Designing a minibinder against a bacterial thioredoxin

A loop tryptophan, just ahead of a pair of cysteines, is the landmark of this site on the thiol reductase thioredoxin of a Planctomycetota bacterium. Nearby lie an aspartate, a short helix and a loop bearing an arginine.

The target sequence is: MAQTQTKLAFRCPGCGGVNRLDPGRLAHGPKCGRCSTPLDTSGAPLDLDDAELERLVRSSPVPVLVDLWAPWCGPCRMVAPIVDQVARAHAGRLITVKIDTDQHPRTMAQLGARGIPAFALYRGGALFAQRSGAMPRPELETWVRSALA

The starting design, a helical minibinder of 88 residues, is: GEEERREAEEAIAEAEAAAGQDNAFAPYYVAWVLVRRLVEKNPGDRELLRRELEVLKAQLEEGRRLGTPEHNIEMLEFRIREMEAALQ

Co-folded model of the target and the binder:
Amino acid sequence: MAQTQTKLAFRCPGCGGVNRLDPGRLAHGPKCGRCSTPLDTSGAPLDLDDAELERLVRSSPVPVLVDLWAPWCGPCRMVAPIVDQVARAHAGRLITVKIDTDQHPRTMAQLGARGIPAFALYRGGALFAQRSGAMPRPELETWVRSALA
Amino acid sequence: GEEERREAEEAIAEAEAAAGQDNAFAPYYVAWVLVRRLVEKNPGDRELLRRELEVLKAQLEEGRRLGTPEHNIEMLEFRIREMEAALQ
């Protein structure tokens, strides 16, 4: 007896709404159900502000990874391609967000972070885990997978 | 404008209330961002520059106390030196 499995989730770039899709529909150029904007299903990290992140966390049916960074931060720039790789590897099962703390500092403050780079995982509308510091891909992958179970 | 100035002063007050506590670094970062925006909109306003310098120095003090990573500390020190030079 087969049961419909987990749908994939993508945030609309036009209205910010979270769209749930069956995996088989990815090849058909899916559009947002609310505003008809084409959906980006690549899993690429999203550049959001603090308020957009709050809304996303409340509405996302999948975990949300947050990368807190700033342009001056050398280690943040070194980890950025690793975050991109992990985000894309979990497209639809993880939504990845980048927050530039020089422009949007309130999420960092809410987390009590003592510097950047810093990372948070949200699941079910709540903070699931957070950690500091740049890390190699296997370490980030393992940590992200802890929220995917 | 007047709303932006009020928001910056509220953020400074919040940071000062957190001073010495485990969570004090990031409130000063919020305060710095808001004051910096006022400075950018009001170039040459020396009172705002002095305010920004005060916030940066407080952020640095909290960062050192709380063990903020070295590259963050180095950026704060750089910003402070730039602001001090601008105020001479």

All structures and outcomes here are computed predictions, and real binding may differ. Each candidate is made from the current lead, the best design so far, and compared with it.

1. In the binder's second helix, Y29 hydrogen-bonds to target T101 and D102 and rests against T101 and M108. What does Y29D do? Predicted binding is far weaker, and the binder cannot be placed reliably. Aspartate probably removes useful bulk while bringing a negative charge close to the target's acidic D102.

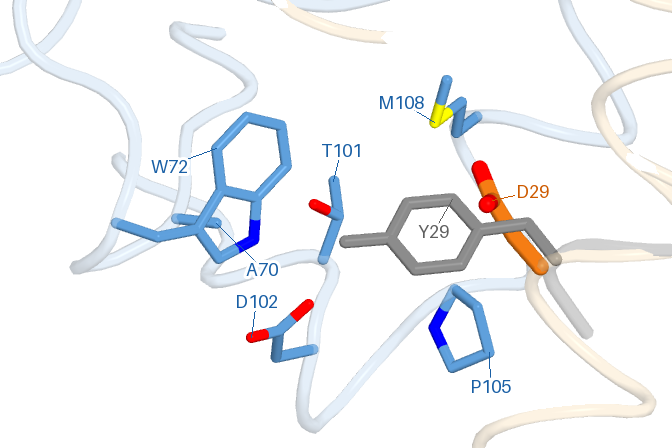
Y29D, overlaid on the starting pose near target T101, D102 and M108, with the old side chain gray, the new one orange and target residues blue. Dashes in these pictures mark polar contacts in a single prediction; the text follows the consensus of the predictions, so the two can differ.

2. L66, in the third helix, leans on target R114, while N72, in the fourth, touches target W72 and G115 and hydrogen-bonds to the I116 backbone. How does L66E+N72Y fare? It comes out far behind in the prediction, with no dependable pose. Tyrosine may be too large for the asparagine's place, although either mutation could be responsible.

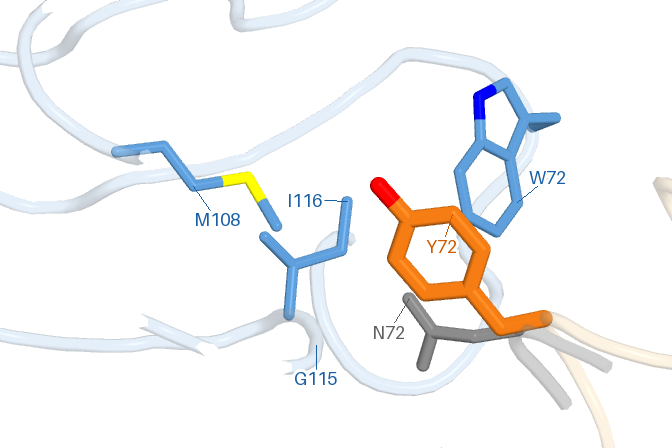
N72Y beside target W72, G115 and I116.

3. What if Y29W+N72S replaces both the tyrosine by target T101, D102 and M108 and the asparagine bonded to target I116? The candidate is a poorer predicted binder. W29 reaches target W72, T101, M108 and I116 and bonds to the T101 backbone, and binder P69 now meets target G115. S72 keeps only the contact with target W72, perhaps being too short for the backbone bond.

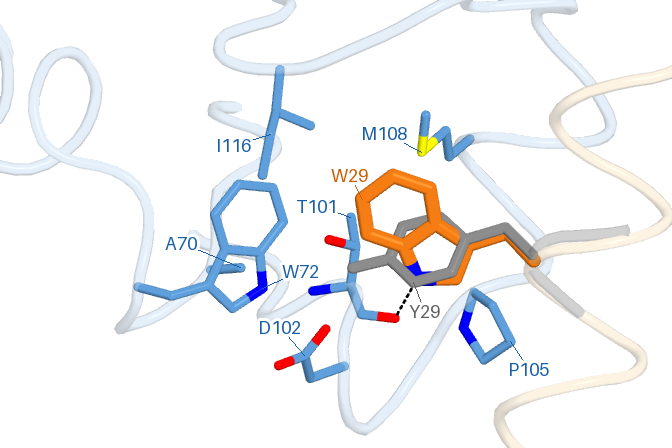
Y29W among target W72, T101, M108 and I116.

4. The small A26, in the second helix, sits against target M108 and A109. What follows from A26Y? The modelled interface deteriorates sharply, leaving no trustworthy arrangement of the two proteins. Their helices probably approach too closely here to admit an aromatic ring.

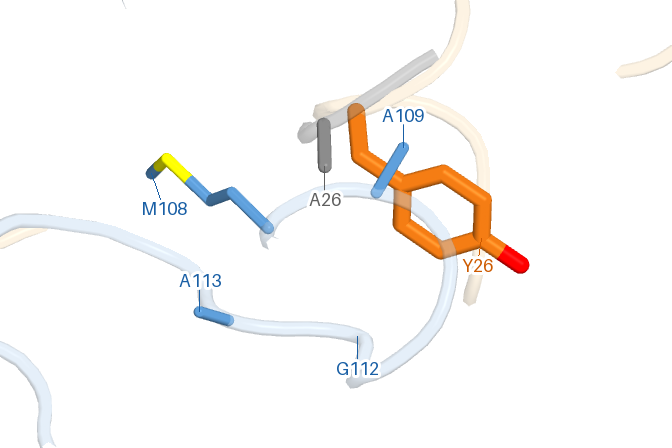
A26Y with target M108, A109, G112 and A113.

5. One turn along, V30 lies against target P105 and R106. How does V30D compare? It is predicted to be strongly deleterious, and the binder's position becomes uncertain. Aspartate can pair with arginine, but the cost of burying a charge against the proline likely outweighs any such attraction.

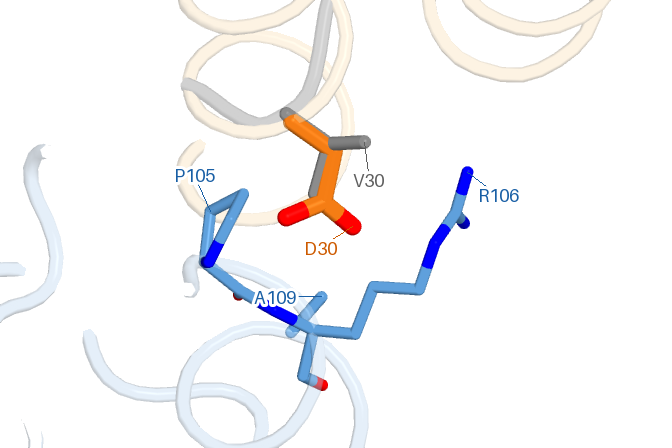
V30D, overlaid on the starting pose, beside target P105, R106 and A109.

6. What does Y29W do alone, in place of the tyrosine that contacts target T101, D102 and M108? Predicted binding is stronger, and this candidate becomes the current lead. The indole spans target W72, T101, M108 and I116 and hydrogen-bonds to the T101 backbone, so broader packing plausibly explains the gain. This also points to N72S as the harmful half of candidate 3.

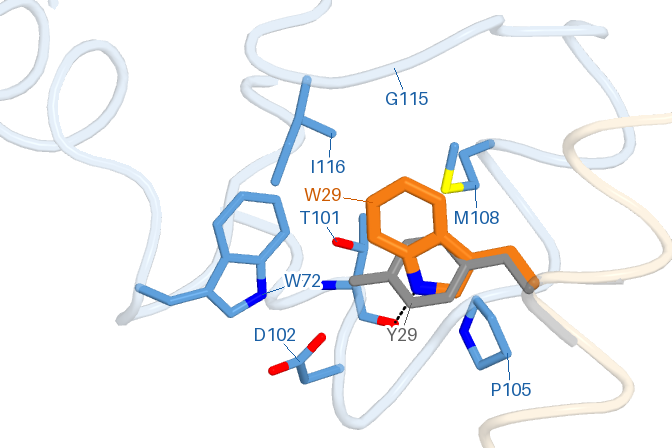
Y29W facing target W72, T101, M108 and I116.

7. With W29 carried forward, A26 still faces target M108 and A109, and V30 faces target P105 and R106. What comes of A26K+V30P? The result is a far poorer predicted binder, without a reliable pose. Lysine may crowd the target helix and proline may distort the binder's own, but the effects cannot be separated.

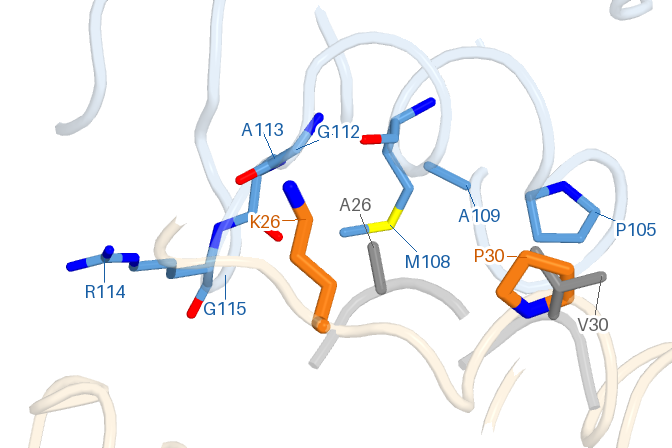
A26K+V30P, overlaid on the current lead's pose, near target P105, M108 and A109.

8. How does A26L play out, putting a nonpolar leucine where alanine meets target M108 and A109? It falls far behind in the prediction. Leucine keeps those neighbours and adds target G112 and A113, yet binder T68 stops packing against target R114, and binder N72 leaves target G115. The extra bulk seems to wedge the binder away from that loop, so a local gain in contact can be costly elsewhere.

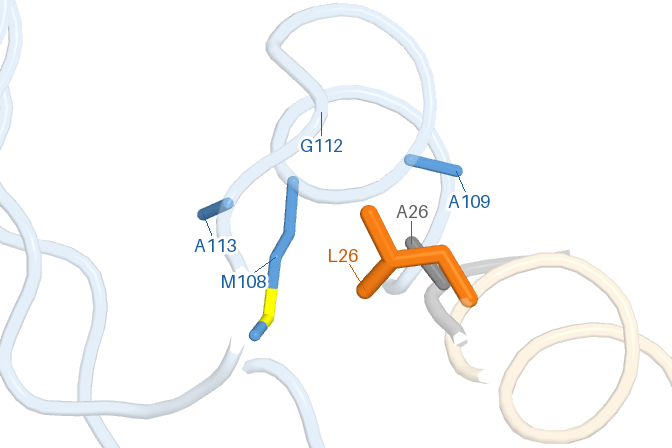
A26L next to target M108, A109, G112 and A113.

9. R79, in the fourth helix, forms a salt bridge with target D102. What is the effect of R79W? Predicted binding is much weaker. The tryptophan finds no lasting partner, and binder W32 also loses its contact with target D102. A neutral ring apparently cannot stand in for the charge pair.

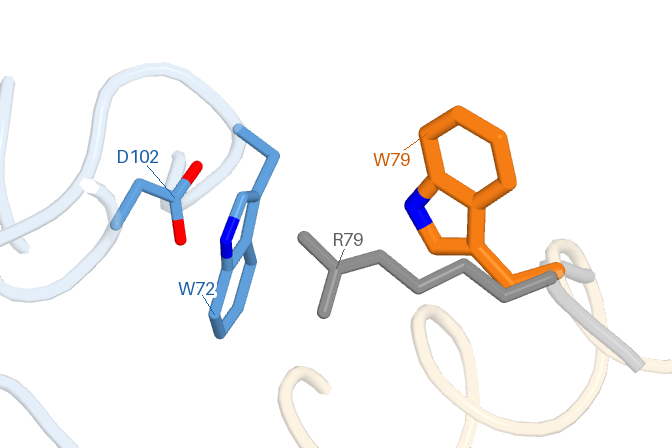
R79W with target W72 and D102.

10. V30 touches target P105 and R106, and M75, in the fourth helix, touches target W72. Where does V30I+M75I land? The modelled interface deteriorates greatly. Both isoleucines retain those partners and I30 adds target A109, while binder A26 parts from target M108. These modest shifts do not explain so large a setback or show which mutation causes it.

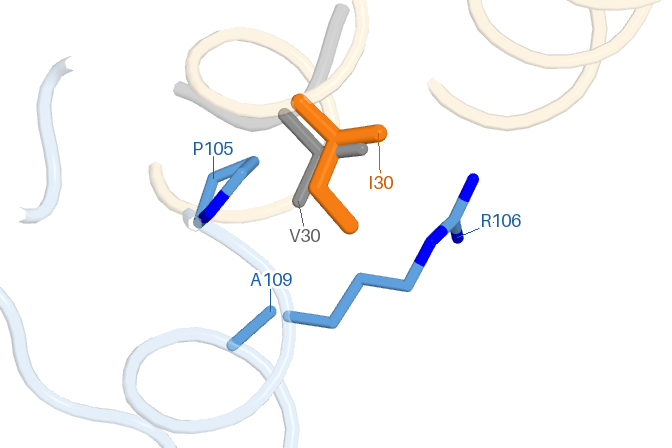
V30I against target P105, R106 and A109.

11. What happens when L66Q puts a polar amide in place of the leucine resting on target R114? The mutation is predicted to be about neutral, and the current lead stays. Glutamine only grazes the arginine, which suggests that the leucine's packing contributes little.

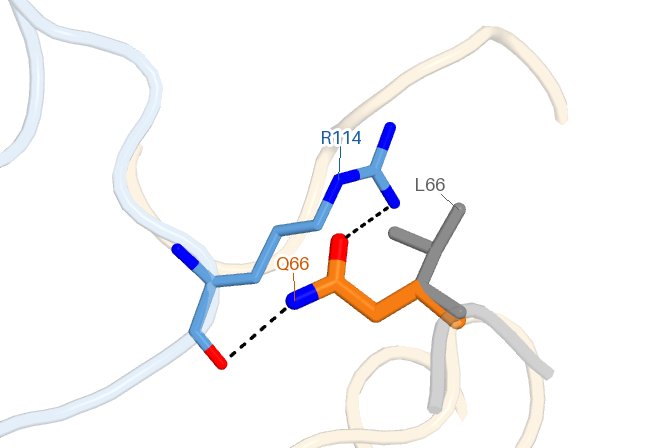
L66Q beside target R114.

12. And what if L66I exchanges that same leucine on target R114 for its isomer? The modelled interface improves, and I66 joins W29 in the current lead. Isoleucine keeps the packing and its backbone now hydrogen-bonds to target R114, although binder A26 loses touch with target M108. Branching nearer the main chain may let the arginine settle where that bond can form.

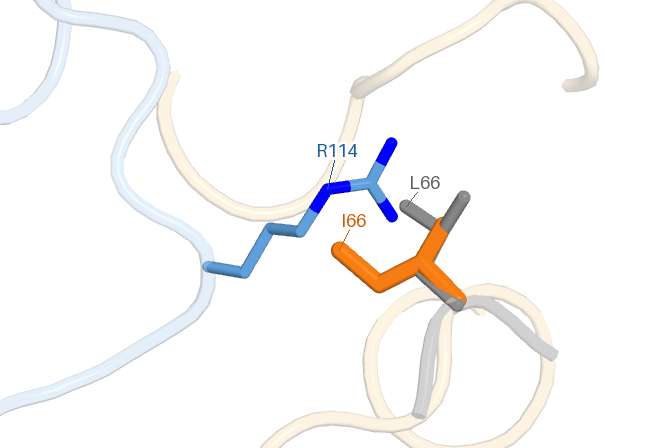
L66I beside target R114.

13. R37, in the second helix, hydrogen-bonds to the backbone of target Q103. What does R37M bring? The candidate is a much poorer predicted binder. Methionine merely brushes Q103, and the salt bridge between binder E7 and target R106 disappears. The arginine, which unlike methionine has a hydrogen-bond donor on its side chain, probably steadies this edge of the interface.

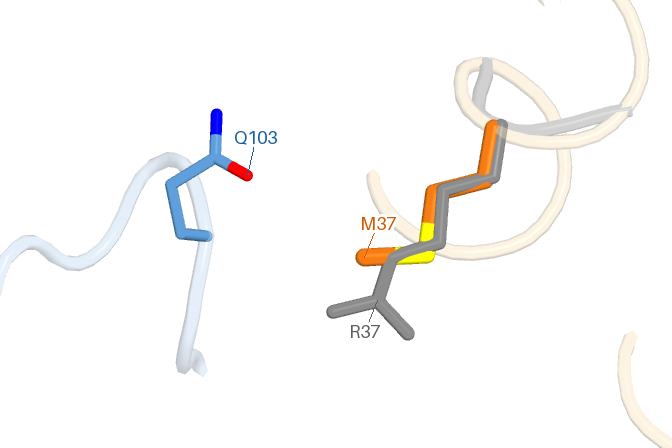
R37M near target Q103.

14. N23, in the second helix, lightly touches target G112, while the loop residue T68 lies against target R114 and bonds to its backbone. How does N23G+T68L turn out? The pair is predicted to be highly deleterious. G23 makes no consistent contact and L68 only skims target R114 and G115, which also lose their packing with binder F25 and N72 respectively. Loss of the threonine hydroxyl, a helix loosened by glycine, or both could be the cause.

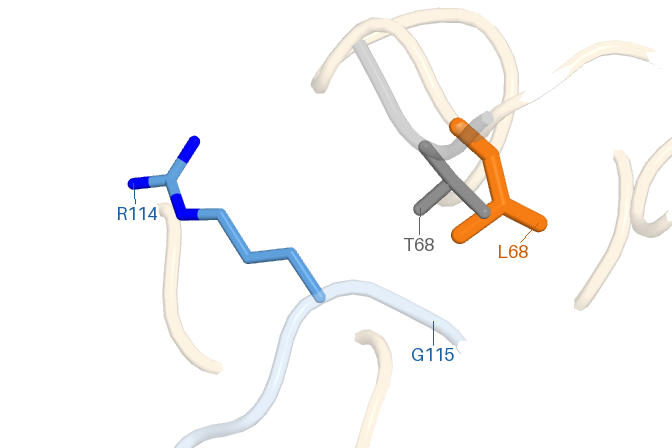
T68L alongside target R114 and G115.

15. P27, in the second helix, has no regular target partner, whereas W29 covers target W72, T101, M108 and I116. What results from P27E+W29K? It comes out ahead in the prediction, and both mutations enter the current lead. K29 lies along target T101 and D102, hydrogen-bonding to the first and forming a salt bridge with the second, while E27 just reaches target A109. Binder D22 gains a salt bridge to target R114, and binder F25 and A26 settle onto target M108. Charge pairing may more than replace the ring's packing, and removing proline may help the helix seat itself, but neither mutation can take sole credit.

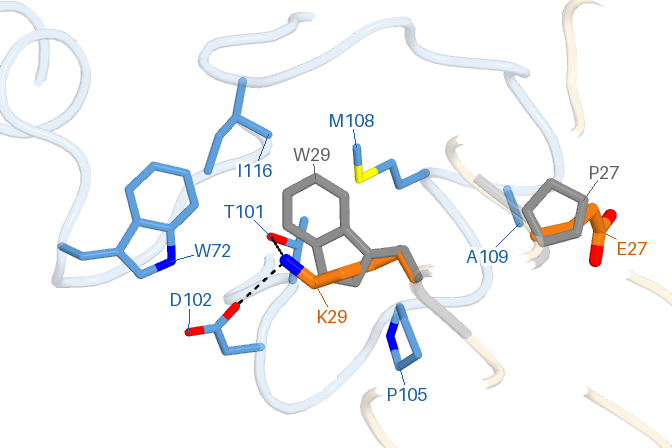
P27E+W29K with target T101, D102, M108 and A109.

16. K29 now engages target T101 and D102, and I66 holds target R114. What does K29W+I66Q make of this? Predicted binding is weaker. Tryptophan recovers its earlier contacts but forms no salt bridge, glutamine scarcely meets R114, and binder F25 leaves target M108. Giving up the charge pair and the backbone bond at position 66 may both count.

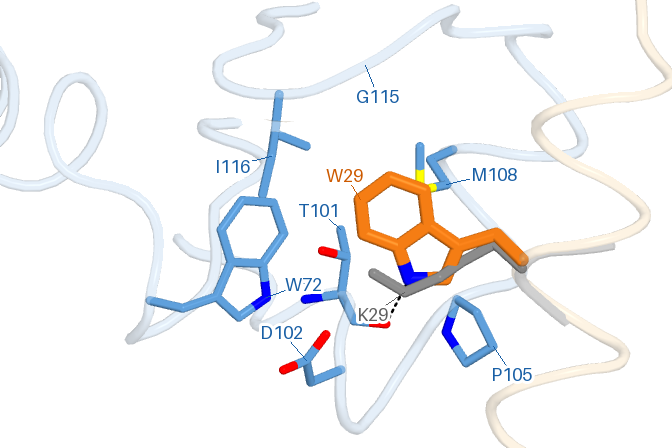
K29W among target W72, T101, D102, M108 and I116.

17. How does R37L fare in place of the arginine bonded to the backbone of target Q103? It comes out behind in the prediction. Leucine makes no sustained contact with the target. Binder R36 picks up a hydrogen bond to the backbone of target D102, but this apparently does not make up for the missing donor at position 37.

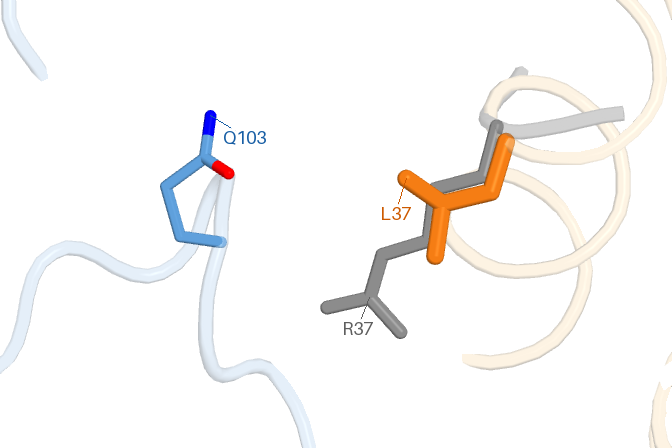
R37L near target Q103.

18. What does T68L do by itself, replacing the threonine that touches target R114 and bonds to its backbone? The modelled interface deteriorates. Leucine still rests on R114, without the hydrogen bond. Binder K29 gains contact with target M108, but binder F25 and A26 lose it, and F25 also leaves R114. The hydroxyl probably helps align the binder along this loop.

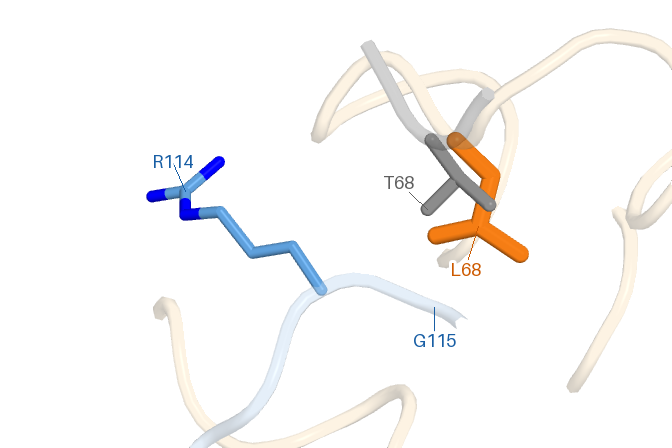
T68L with target R114 and G115.

19. R79 shares target D102 with binder K29, each forming a salt bridge. What is the consequence of R79M? It is predicted to be deleterious. Methionine has no stable target contact, and K29 loses its hydrogen bond to target T101 and its packing against D102. As with R79W, removing the arginine seems to unsettle other contacts around the aspartate.

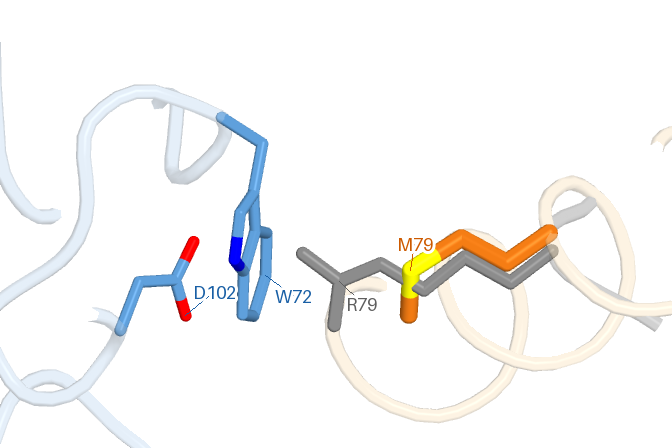
R79M with target W72 and D102.

The best design overall is candidate 15, which differs from the start by P27E+Y29K+L66I. It is a far better predicted binder than the starting design, and its interface is modelled with confidence.

Its sequence is: GEEERREAEEAIAEAEAAAGQDNAFAEYKVAWVLVRRLVEKNPGDRELLRRELEVLKAQLEEGRRIGTPEHNIEMLEFRIREMEAALQ

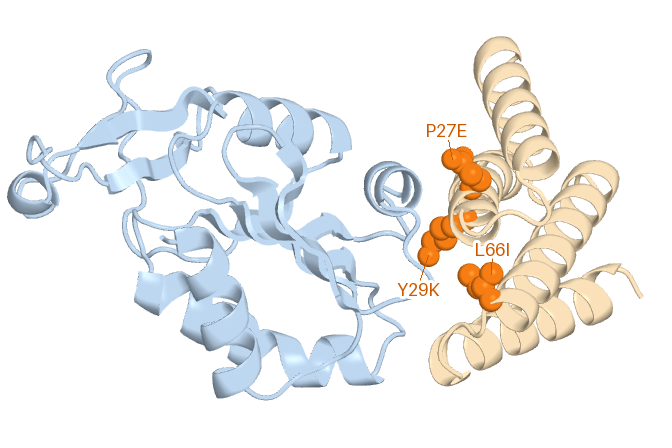
The whole final complex, with the target pale blue, the binder pale orange and the side chains changed by P27E+Y29K+L66I as orange spheres.

The predictions favor a binder that meets target D102 with positive charge, from R79 and from K29, the latter tested only together with E27. Tryptophan at binder position 29 offers an alternative based on broad packing, whereas aspartate there should be avoided. Against the target helix, from P105 to A109, they favor the small, nonpolar A26 and V30. Every candidate that adds bulk, charge or proline at these positions falls far behind.

Elsewhere the predictions favor side chains that hydrogen-bond to the target's backbone: binder R37 to Q103, T68 to R114 and N72 to I116. Nonpolar replacements at the first two are best avoided, as, on less direct evidence, is a shorter or bulkier residue at the third. Isoleucine is the preferred residue among those tried at binder position 66, beside target R114, and the best design keeps binder N72 and M75 against the target's W72.